Mutating an antibody Fv against a spider acylphosphatase-like protein

The target was the acylphosphatase-like domain-containing protein from Entelegynae.

Target sequence, possibly a single domain: MRGREIIVWRTPRRSWETMESRALPVLVQVDFEVFGDLQGVSFVQHAKTLADRIGVRGWIKLTFYGTAIGQIQGEKEKVDEMALWLRHTGCPRSRIHYVDFQNWRVTDGFEYRKFSARV

Starting Fv, numbered sequentially along each chain: VH: QVQLQESGPGLVKPSETLSVTCTVSGGSVIGKVVFWGWIRQPPGKGLEWIGSIPYYGITRYNPSLKSRVTISVDTSKNQFSLKLSSVTAADTAVYYCARESLGDDDPFQSPNPKLISHWGQGTLVTVSS VL: DIQMTQSPSTLSASVGDSVTITCRASQSVYSELAWYQQKPGKAPKLLIYKASTLQSGVPSRFSGSGSGTEFTLTISSLQPDDFATYYCQQYFFRPWTFGQGTKLEIK

The predicted pose of the binder on its target:
Amino acid sequence: MRGREIIVWRTPRRSWETMESRALPVLVQVDFEVFGDLQGVSFVQHAKTLADRIGVRGWIKLTFYGTAIGQIQGEKEKVDEMALWLRHTGCPRSRIHYVDFQNWRVTDGFEYRKFSARV
Amino acid sequence: QVQLQESGPGLVKPSETLSVTCTVSGGSVIGKVVFWGWIRQPPGKGLEWIGSIPYYGITRYNPSLKSRVTISVDTSKNQFSLKLSSVTAADTAVYYCARESLGDDDPFQSPNPKLISHWGQGTLVTVSS
Amino acid sequence: DIQMTQSPSTLSASVGDSVTITCRASQSVYSELAWYQQKPGKAPKLLIYKASTLQSGVPSRFSGSGSGTEFTLTISSLQPDDFATYYCQQYFFRPWTFGQGTKLEIK
């Protein structure tokens, strides 16, 4: 049997994709520690402002060492956006040297109601 | 010019604790944007990250090994160490110490990638009766 | 954990050939991907970091590309010294995870 076209039967993309998007968003959660020049620039408040705007939940706090630690959770795309901000952008006058992400996981629901700046 | 050298017993009995020490030369274990890591490789197999310890901040462990692993730093000897408890034959591997670079000194660039730029030579630890 | 899948597991080629090794991540690692070369009895050696940046001292015949979930290592004009096993590694989320390796053999 020489070459023949392979027809792969699939669920209609529009109906399947629409139902999946509405019913079961992929929720993720990750822990982080930000290393850099974060003092005196309102880093924690800028992080809260972004998280509230894009719908990411969790918490952030400055450590005694001058790092920022916390957790972010939400829809995968939004957590990815927040993670990119933590790693590459930061807030005005901050300097991000490194962001350590750990304990990444898919979750069944939210652990937090909002994004909190902790003391 | 940073160099890493593993040392420790090459043979460990089952159920005992595996211990490896890494001596750092050409630089200091005290660094703000550096983690000191351990990676292992069973003979003929792939690489597994065990854990990393920063000078300051929180030590990181691979969740698969966290209950059995301890990593520590001795700044007076410029060394960091790995202990892995309750070993079995599955823990037989070459153990590498590593320097994980965390950041870049350039304030106008994205953070430097977290990469393992320096490896020790590796030391085989065999778990056998 | 982010799973890293390399293909092929073994690759045979002749001196002078160009070869490509692929690495796929189970989720986006952006550009936080490194390539290592390992020869028997030796520690891995960093070749490429940040997906495409060549480590100092590595010959220019090595190159990397990709972002997100799909990455390639290309070795052009293969030399005898390039016999080795190659590993990709993501370093965006801990735990750091490695591909299973690609053994490059000369025909």

Nothing was measured at the bench; every structure and every effect on binding here was computed.

The first candidate carried VH I58Y and VL R94L, a pair predicted to harm binding. VL Arg94 had lain against target Asp100 and Gln102, with a salt bridge to Asp100 and a main-chain hydrogen bond to Phe101, while VH Ile58 had only grazed target Glu33. The mutant could not be placed reliably. Leucine cannot form that salt bridge, which was a plausible cost, but either mutation could have been responsible. The starting Fv remained the reference.

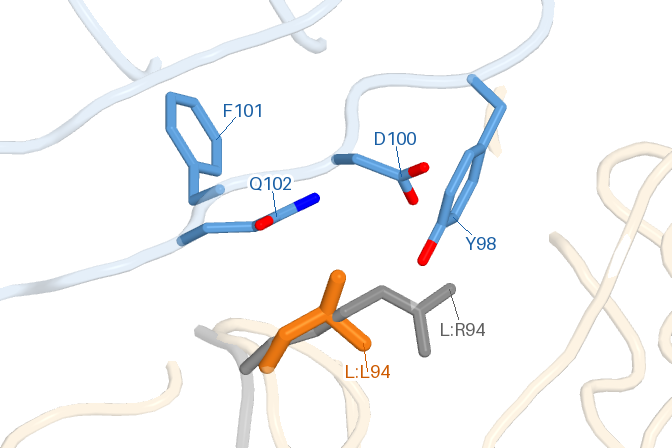
VL R94L, with the old side chain in gray, the new one in orange, and target Tyr98, Asp100, Phe101 and Gln102 in blue. In every panel, a dashed line is a polar contact in that particular model; the text counts only contacts that most of the models share.

My read on VH I58Y with VL W96M was a probable loss in predicted affinity. Both original residues had been marginal contacts, VH Ile58 near target Glu33 and VL Trp96 near target Tyr98 and Asp100. With no trustworthy pose for the mutant, the contacts did not explain the loss. Suspicion fell on I58Y, common to both candidates so far, but it had not been isolated.

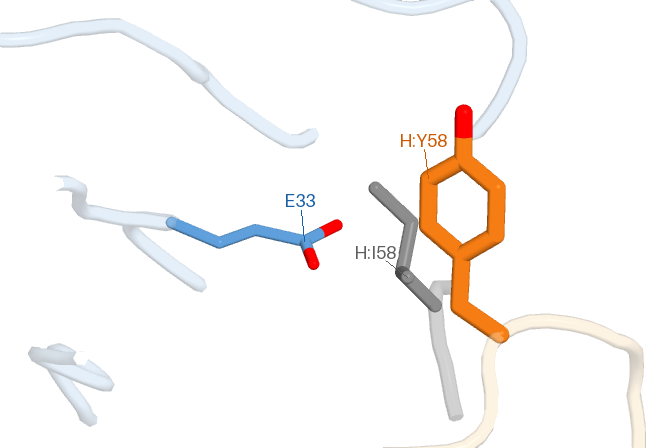
VH I58Y beside target Glu33, with the variant superposed on the earlier pose.

Modeled next were VH Y56E and VL F93Y, which appeared to enhance binding. In CDR-H2, Tyr56 had covered target Phe35, Tyr65 and Thr67, and glutamate kept only Tyr65. In CDR-L3, Tyr93 preserved the aromatic packing against target Phe101 and Trp104 and also reached Val30. Elsewhere, VH Phe108 met target Arg95, VL Ile2 met target Trp104, and VL Arg94 added a main-chain bond to target Asn103, while VH Leu102 left target Tyr98. A closer VL fit may have helped, though neither mutation could be credited alone. Both went into the new reference.

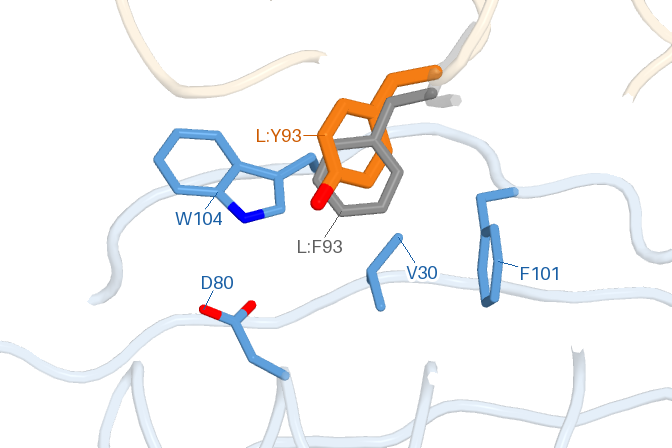
VL F93Y among target Val30, Asp80, Phe101 and Trp104.

For binding, VH E56Y/K114L was predicted to be very harmful. VH Glu56 had rested on target Tyr65 and VH Lys114 on target Tyr98, and the mutant had no dependable pose. Since tyrosine at 56 had been compatible with the starting interface, I suspected the loss of lysine's long, flexible chain against the Tyr98 ring, but the effects could not be separated.

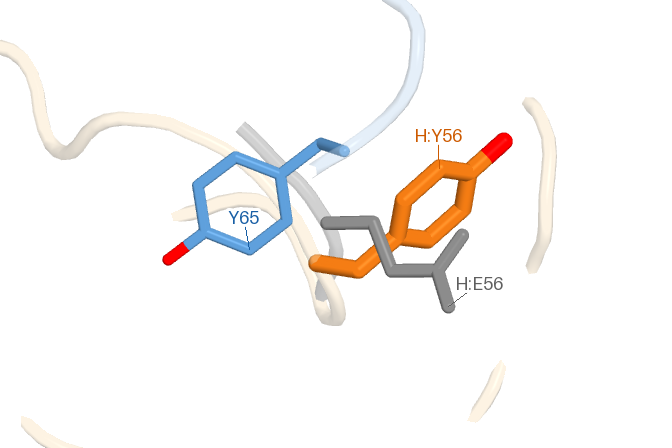
VH E56Y near target Tyr65, with the variant overlaid on the earlier pose.

I read VH P111Y as a likely gain in computed affinity. The CDR-H3 proline had only skimmed target Arg87, His88, Ile96 and His97. Tyrosine packed against Arg87, His97 and Tyr98, and hydrogen-bonded to Arg87 and the Val99 backbone. VH Asn112 also gained a main-chain bond with target His97 and VH Pro54 settled on target Phe35, although VH Phe108 eased off target Arg95. A broad ring with a polar tip seemed well suited to this mixed aromatic and polar patch. This candidate became the reference.

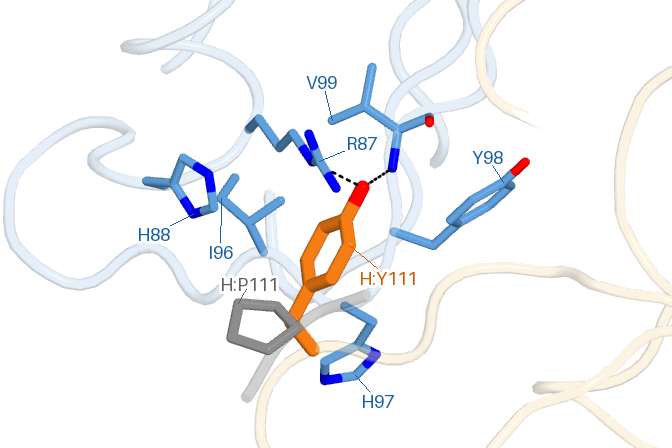
VH P111Y with target Arg87, His88 and Ile96 through Val99.

In the model, VH F35M with VL Y30R appeared to impair binding severely. VH Phe35 had sat against the target's own Phe35 and Tyr98, whereas VL Tyr30 had scarcely reached target Asp80. No convincing pose emerged, so I could only infer that removing a ring from the aromatic cluster contributed. Neither mutation was kept.

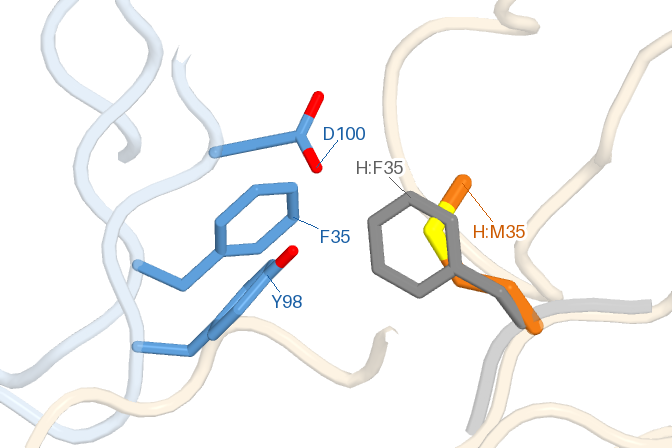
VH F35M, with the variant placed on the earlier pose, beside target Phe35, Tyr98 and Asp100.

The combination of VH R60K and VL Y30F was predicted to benefit binding. VH Arg60 had formed salt bridges with target Glu33 and Asp100; lysine kept the Glu33 bridge and still lay against Asp100 and Gln102. VL Phe30, like the tyrosine, hardly touched target Asp80, and VL Glu32 gained packing against target Arg87. These modest shifts did not clearly account for the gain. Both mutations were carried forward in the reference.

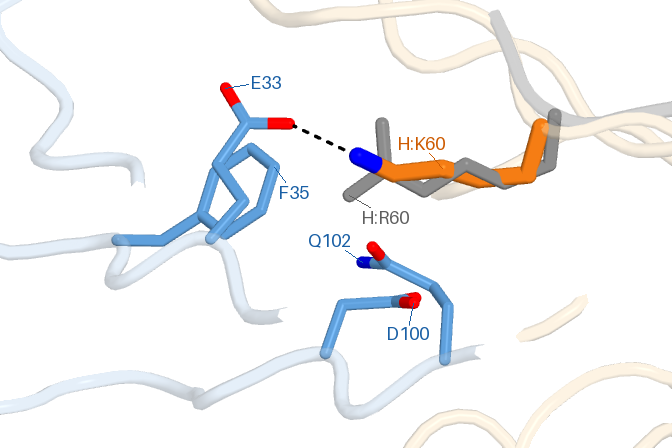
VH R60K facing target Glu33, Phe35, Asp100 and Gln102.

VL F92L looked to me like a large loss in predicted affinity. The phenylalanine had pressed against target Arg87 and Phe101, and leucine barely reached either. In VH, Tyr111 and Asn112 also lost their hydrogen bonds to the target backbone at Val99 and His97. A flat ring suits both a guanidinium group and another ring, and this one may also have steadied CDR-H3.

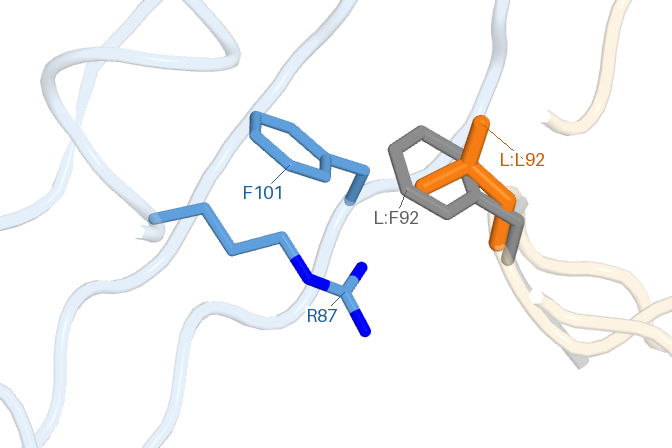
VL F92L next to target Arg87 and Phe101.

When VH F108Y was modeled, it appeared to leave binding essentially unaffected. Tyrosine packed against target Arg95, which phenylalanine had only brushed. That extra contact seemed to be worth little, and the reference kept Phe108.

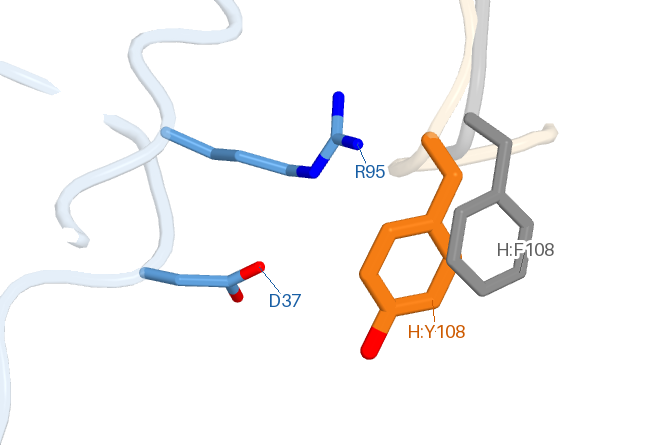
VH F108Y near target Asp37 and Arg95.

VH G57R/P107R was computed to be very damaging to binding. VH Gly57 had sat at the fringe of target Glu33, Phe35 and Tyr65, and arginine found no stable partner there. VH Arg107 lost the proline's backbone hydrogen bond to target His97 and merely grazed Arg95. In CDR-H2, Pro54 came off target Phe35, and Ile58 lost its backbone bond to target Glu33 and its packing on Ile69. This suggested a displaced loop, which a new salt bridge from VH Lys60 to target Asp100 did not offset.

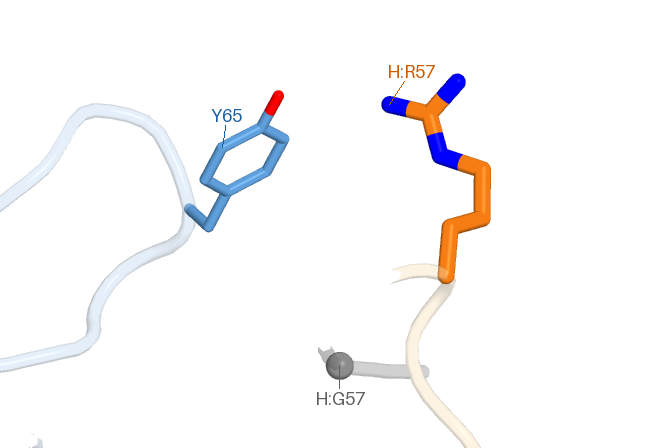
VH G57R near target Tyr65, with the old binder superposed on the new pose.

My reading of VL Q27L/R94T was a steep drop in expected affinity. VL Leu27 lay on target Trp104 just as glutamine had. VL Thr94 kept the contacts with target Phe101 and Gln102, but traded the Asp100 salt bridge for a hydrogen bond and lost the main-chain bond to Asn103. VH Tyr111 lost its hold on target Tyr98 and Val99, as did VH Asn112 on target His97. New contacts, including a salt bridge from VH Lys32 to target Asp37, did not compensate. R94T seemed the likelier cause, though it was not tested alone.

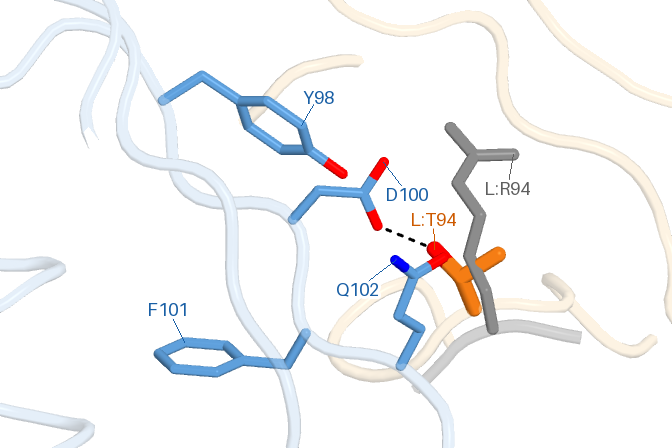
VL R94T with target Tyr98, Asp100, Phe101 and Gln102.

As modeled, VH P107Q made no real difference to binding. The proline's backbone hydrogen bond to target His97 disappeared, and glutamine made no lasting contact, so that bond was apparently dispensable. The reference stayed as it was.

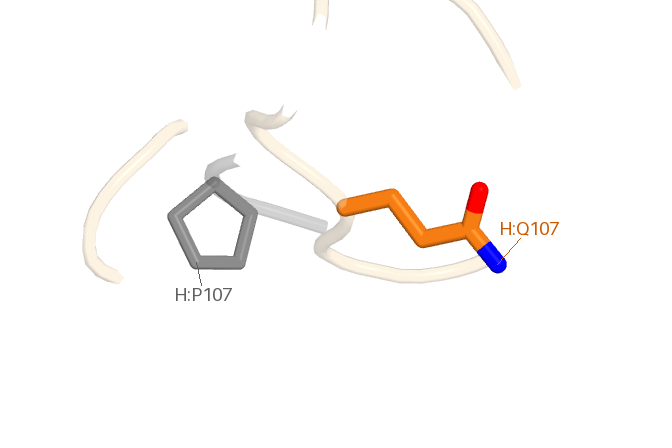
VH P107Q, with the old binder overlaid on the new pose and no target residue close enough to draw.

For predicted binding, VH Y111P/K114N was harmful. Proline gave up the tyrosine's hydrogen bonds to target Arg87 and Val99 and only skimmed His97 and Tyr98. Asparagine, shorter than lysine, barely reached Tyr98, and VH Glu56 slipped off target Tyr65. The result agreed with the earlier gain from Tyr111, leaving the share due to K114N uncertain.

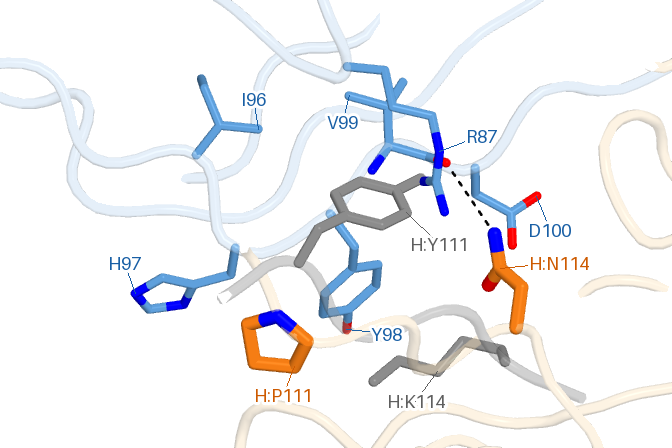
VH Y111P/K114N along target Arg87 and Ile96 through Asp100.

I took VH F35L as a probable loss in modeled affinity. Leucine held on to target Tyr98 but not target Phe35, and the bonds from VH Tyr111 and Asn112 to the target backbone were lost again. Hydrophobicity alone seemed insufficient here, probably because it took the ring to span both target aromatics.

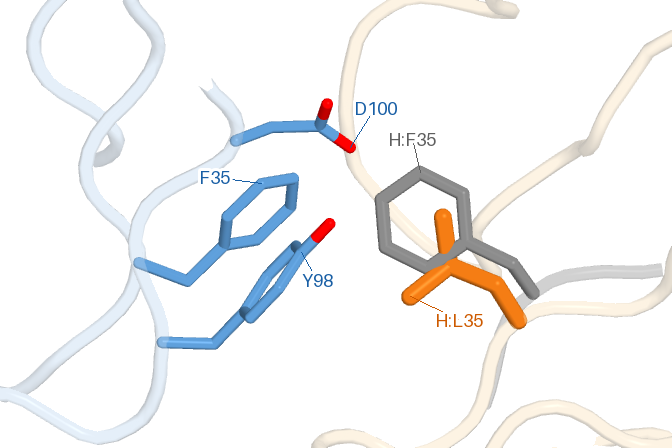
VH F35L beside target Phe35, Tyr98 and Asp100.

Modeling VH G57E indicated badly impaired binding. Unlike glycine, glutamate packed on target Phe35 and Tyr65, but it brought a negative charge close to target Glu33. VH Pro54 lost target Phe35 and VH Ile58 lost target Glu33, even as VH Lys60 bridged to target Asp100. Repulsion may have contributed, but arginine had accompanied a similar disruption, pointing to limited room or a backbone conformation that needed glycine.

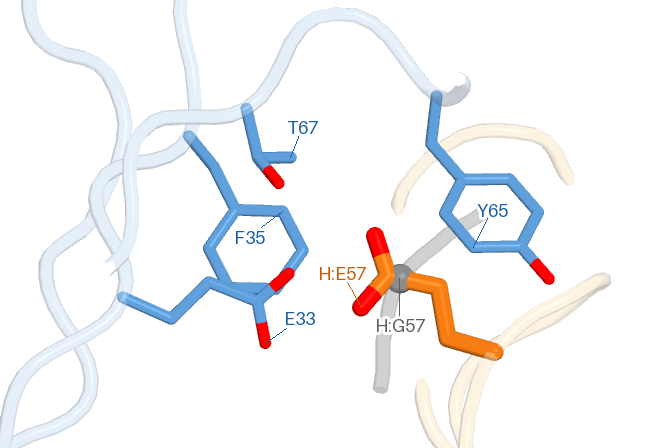
VH G57E among target Glu33, Phe35, Tyr65 and Thr67.

VH G57L/Y111F was predicted to be strongly detrimental to binding. VH Leu57 found no consistent contact, and VH Pro54, Ile58 and Lys60 changed contacts as they had with glutamate. VH Phe111, lacking the hydroxyl, lost the hydrogen bonds to target Arg87 and Val99 and packed only on His97. VH Leu102 and Pro113 moved against target Tyr98 without making up the difference. Both mutations plausibly cost something.

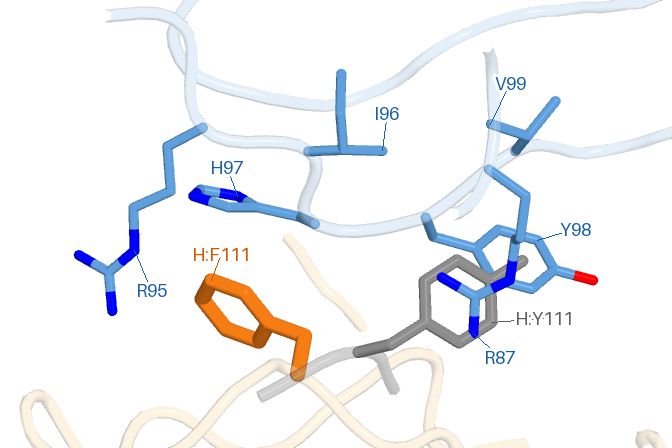
VH Y111F with target Arg87 and Arg95 through Val99.

The best design overall therefore carried VH Y56E/R60K/P111Y and VL Y30F/F93Y. It was predicted to bind far better than the starting Fv, with a confidently modeled interface.

Final sequence: VH: QVQLQESGPGLVKPSETLSVTCTVSGGSVIGKVVFWGWIRQPPGKGLEWIGSIPYEGITKYNPSLKSRVTISVDTSKNQFSLKLSSVTAADTAVYYCARESLGDDDPFQSYNPKLISHWGQGTLVTVSS VL: DIQMTQSPSTLSASVGDSVTITCRASQSVFSELAWYQQKPGKAPKLLIYKASTLQSGVPSRFSGSGSGTEFTLTISSLQPDDFATYYCQQYFYRPWTFGQGTKLEIK

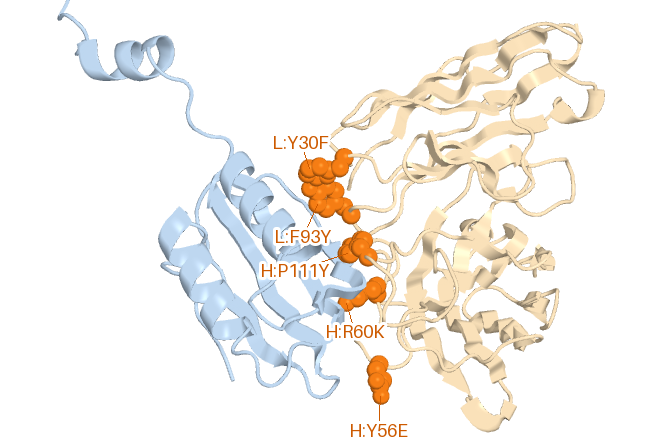
The whole final complex, with the target in pale blue, the binder in pale orange and the side chains that differ from the start as orange spheres.

Taken together, the predictions favored aromatic side chains against the target's exposed rings and Arg87: phenylalanine at VH 35 for target Phe35 and Tyr98, phenylalanine at VL 92 for target Arg87 and Phe101, and tyrosine at VH 111 for both packing and hydrogen bonding. Single mutations supported each of these. With evidence only from paired changes, they also favored VL Tyr93 against target Val30, Phe101 and Trp104, VH Glu56 on target Tyr65, VH Lys114 on target Tyr98, and positive charges at VL Arg94 and VH Lys60 opposite target Asp100 and Glu33, respectively.

The predictions tolerated the single changes at VH 107 and 108, but disfavored replacing the central rings with aliphatic chains, giving up VL Arg94, or putting a larger residue in place of VH Gly57. The designs they preferred kept CDR-H2 seated by target Glu33 and Phe35, and CDR-H3 and CDR-L3 hydrogen-bonded along the target backbone from His97 to Asn103.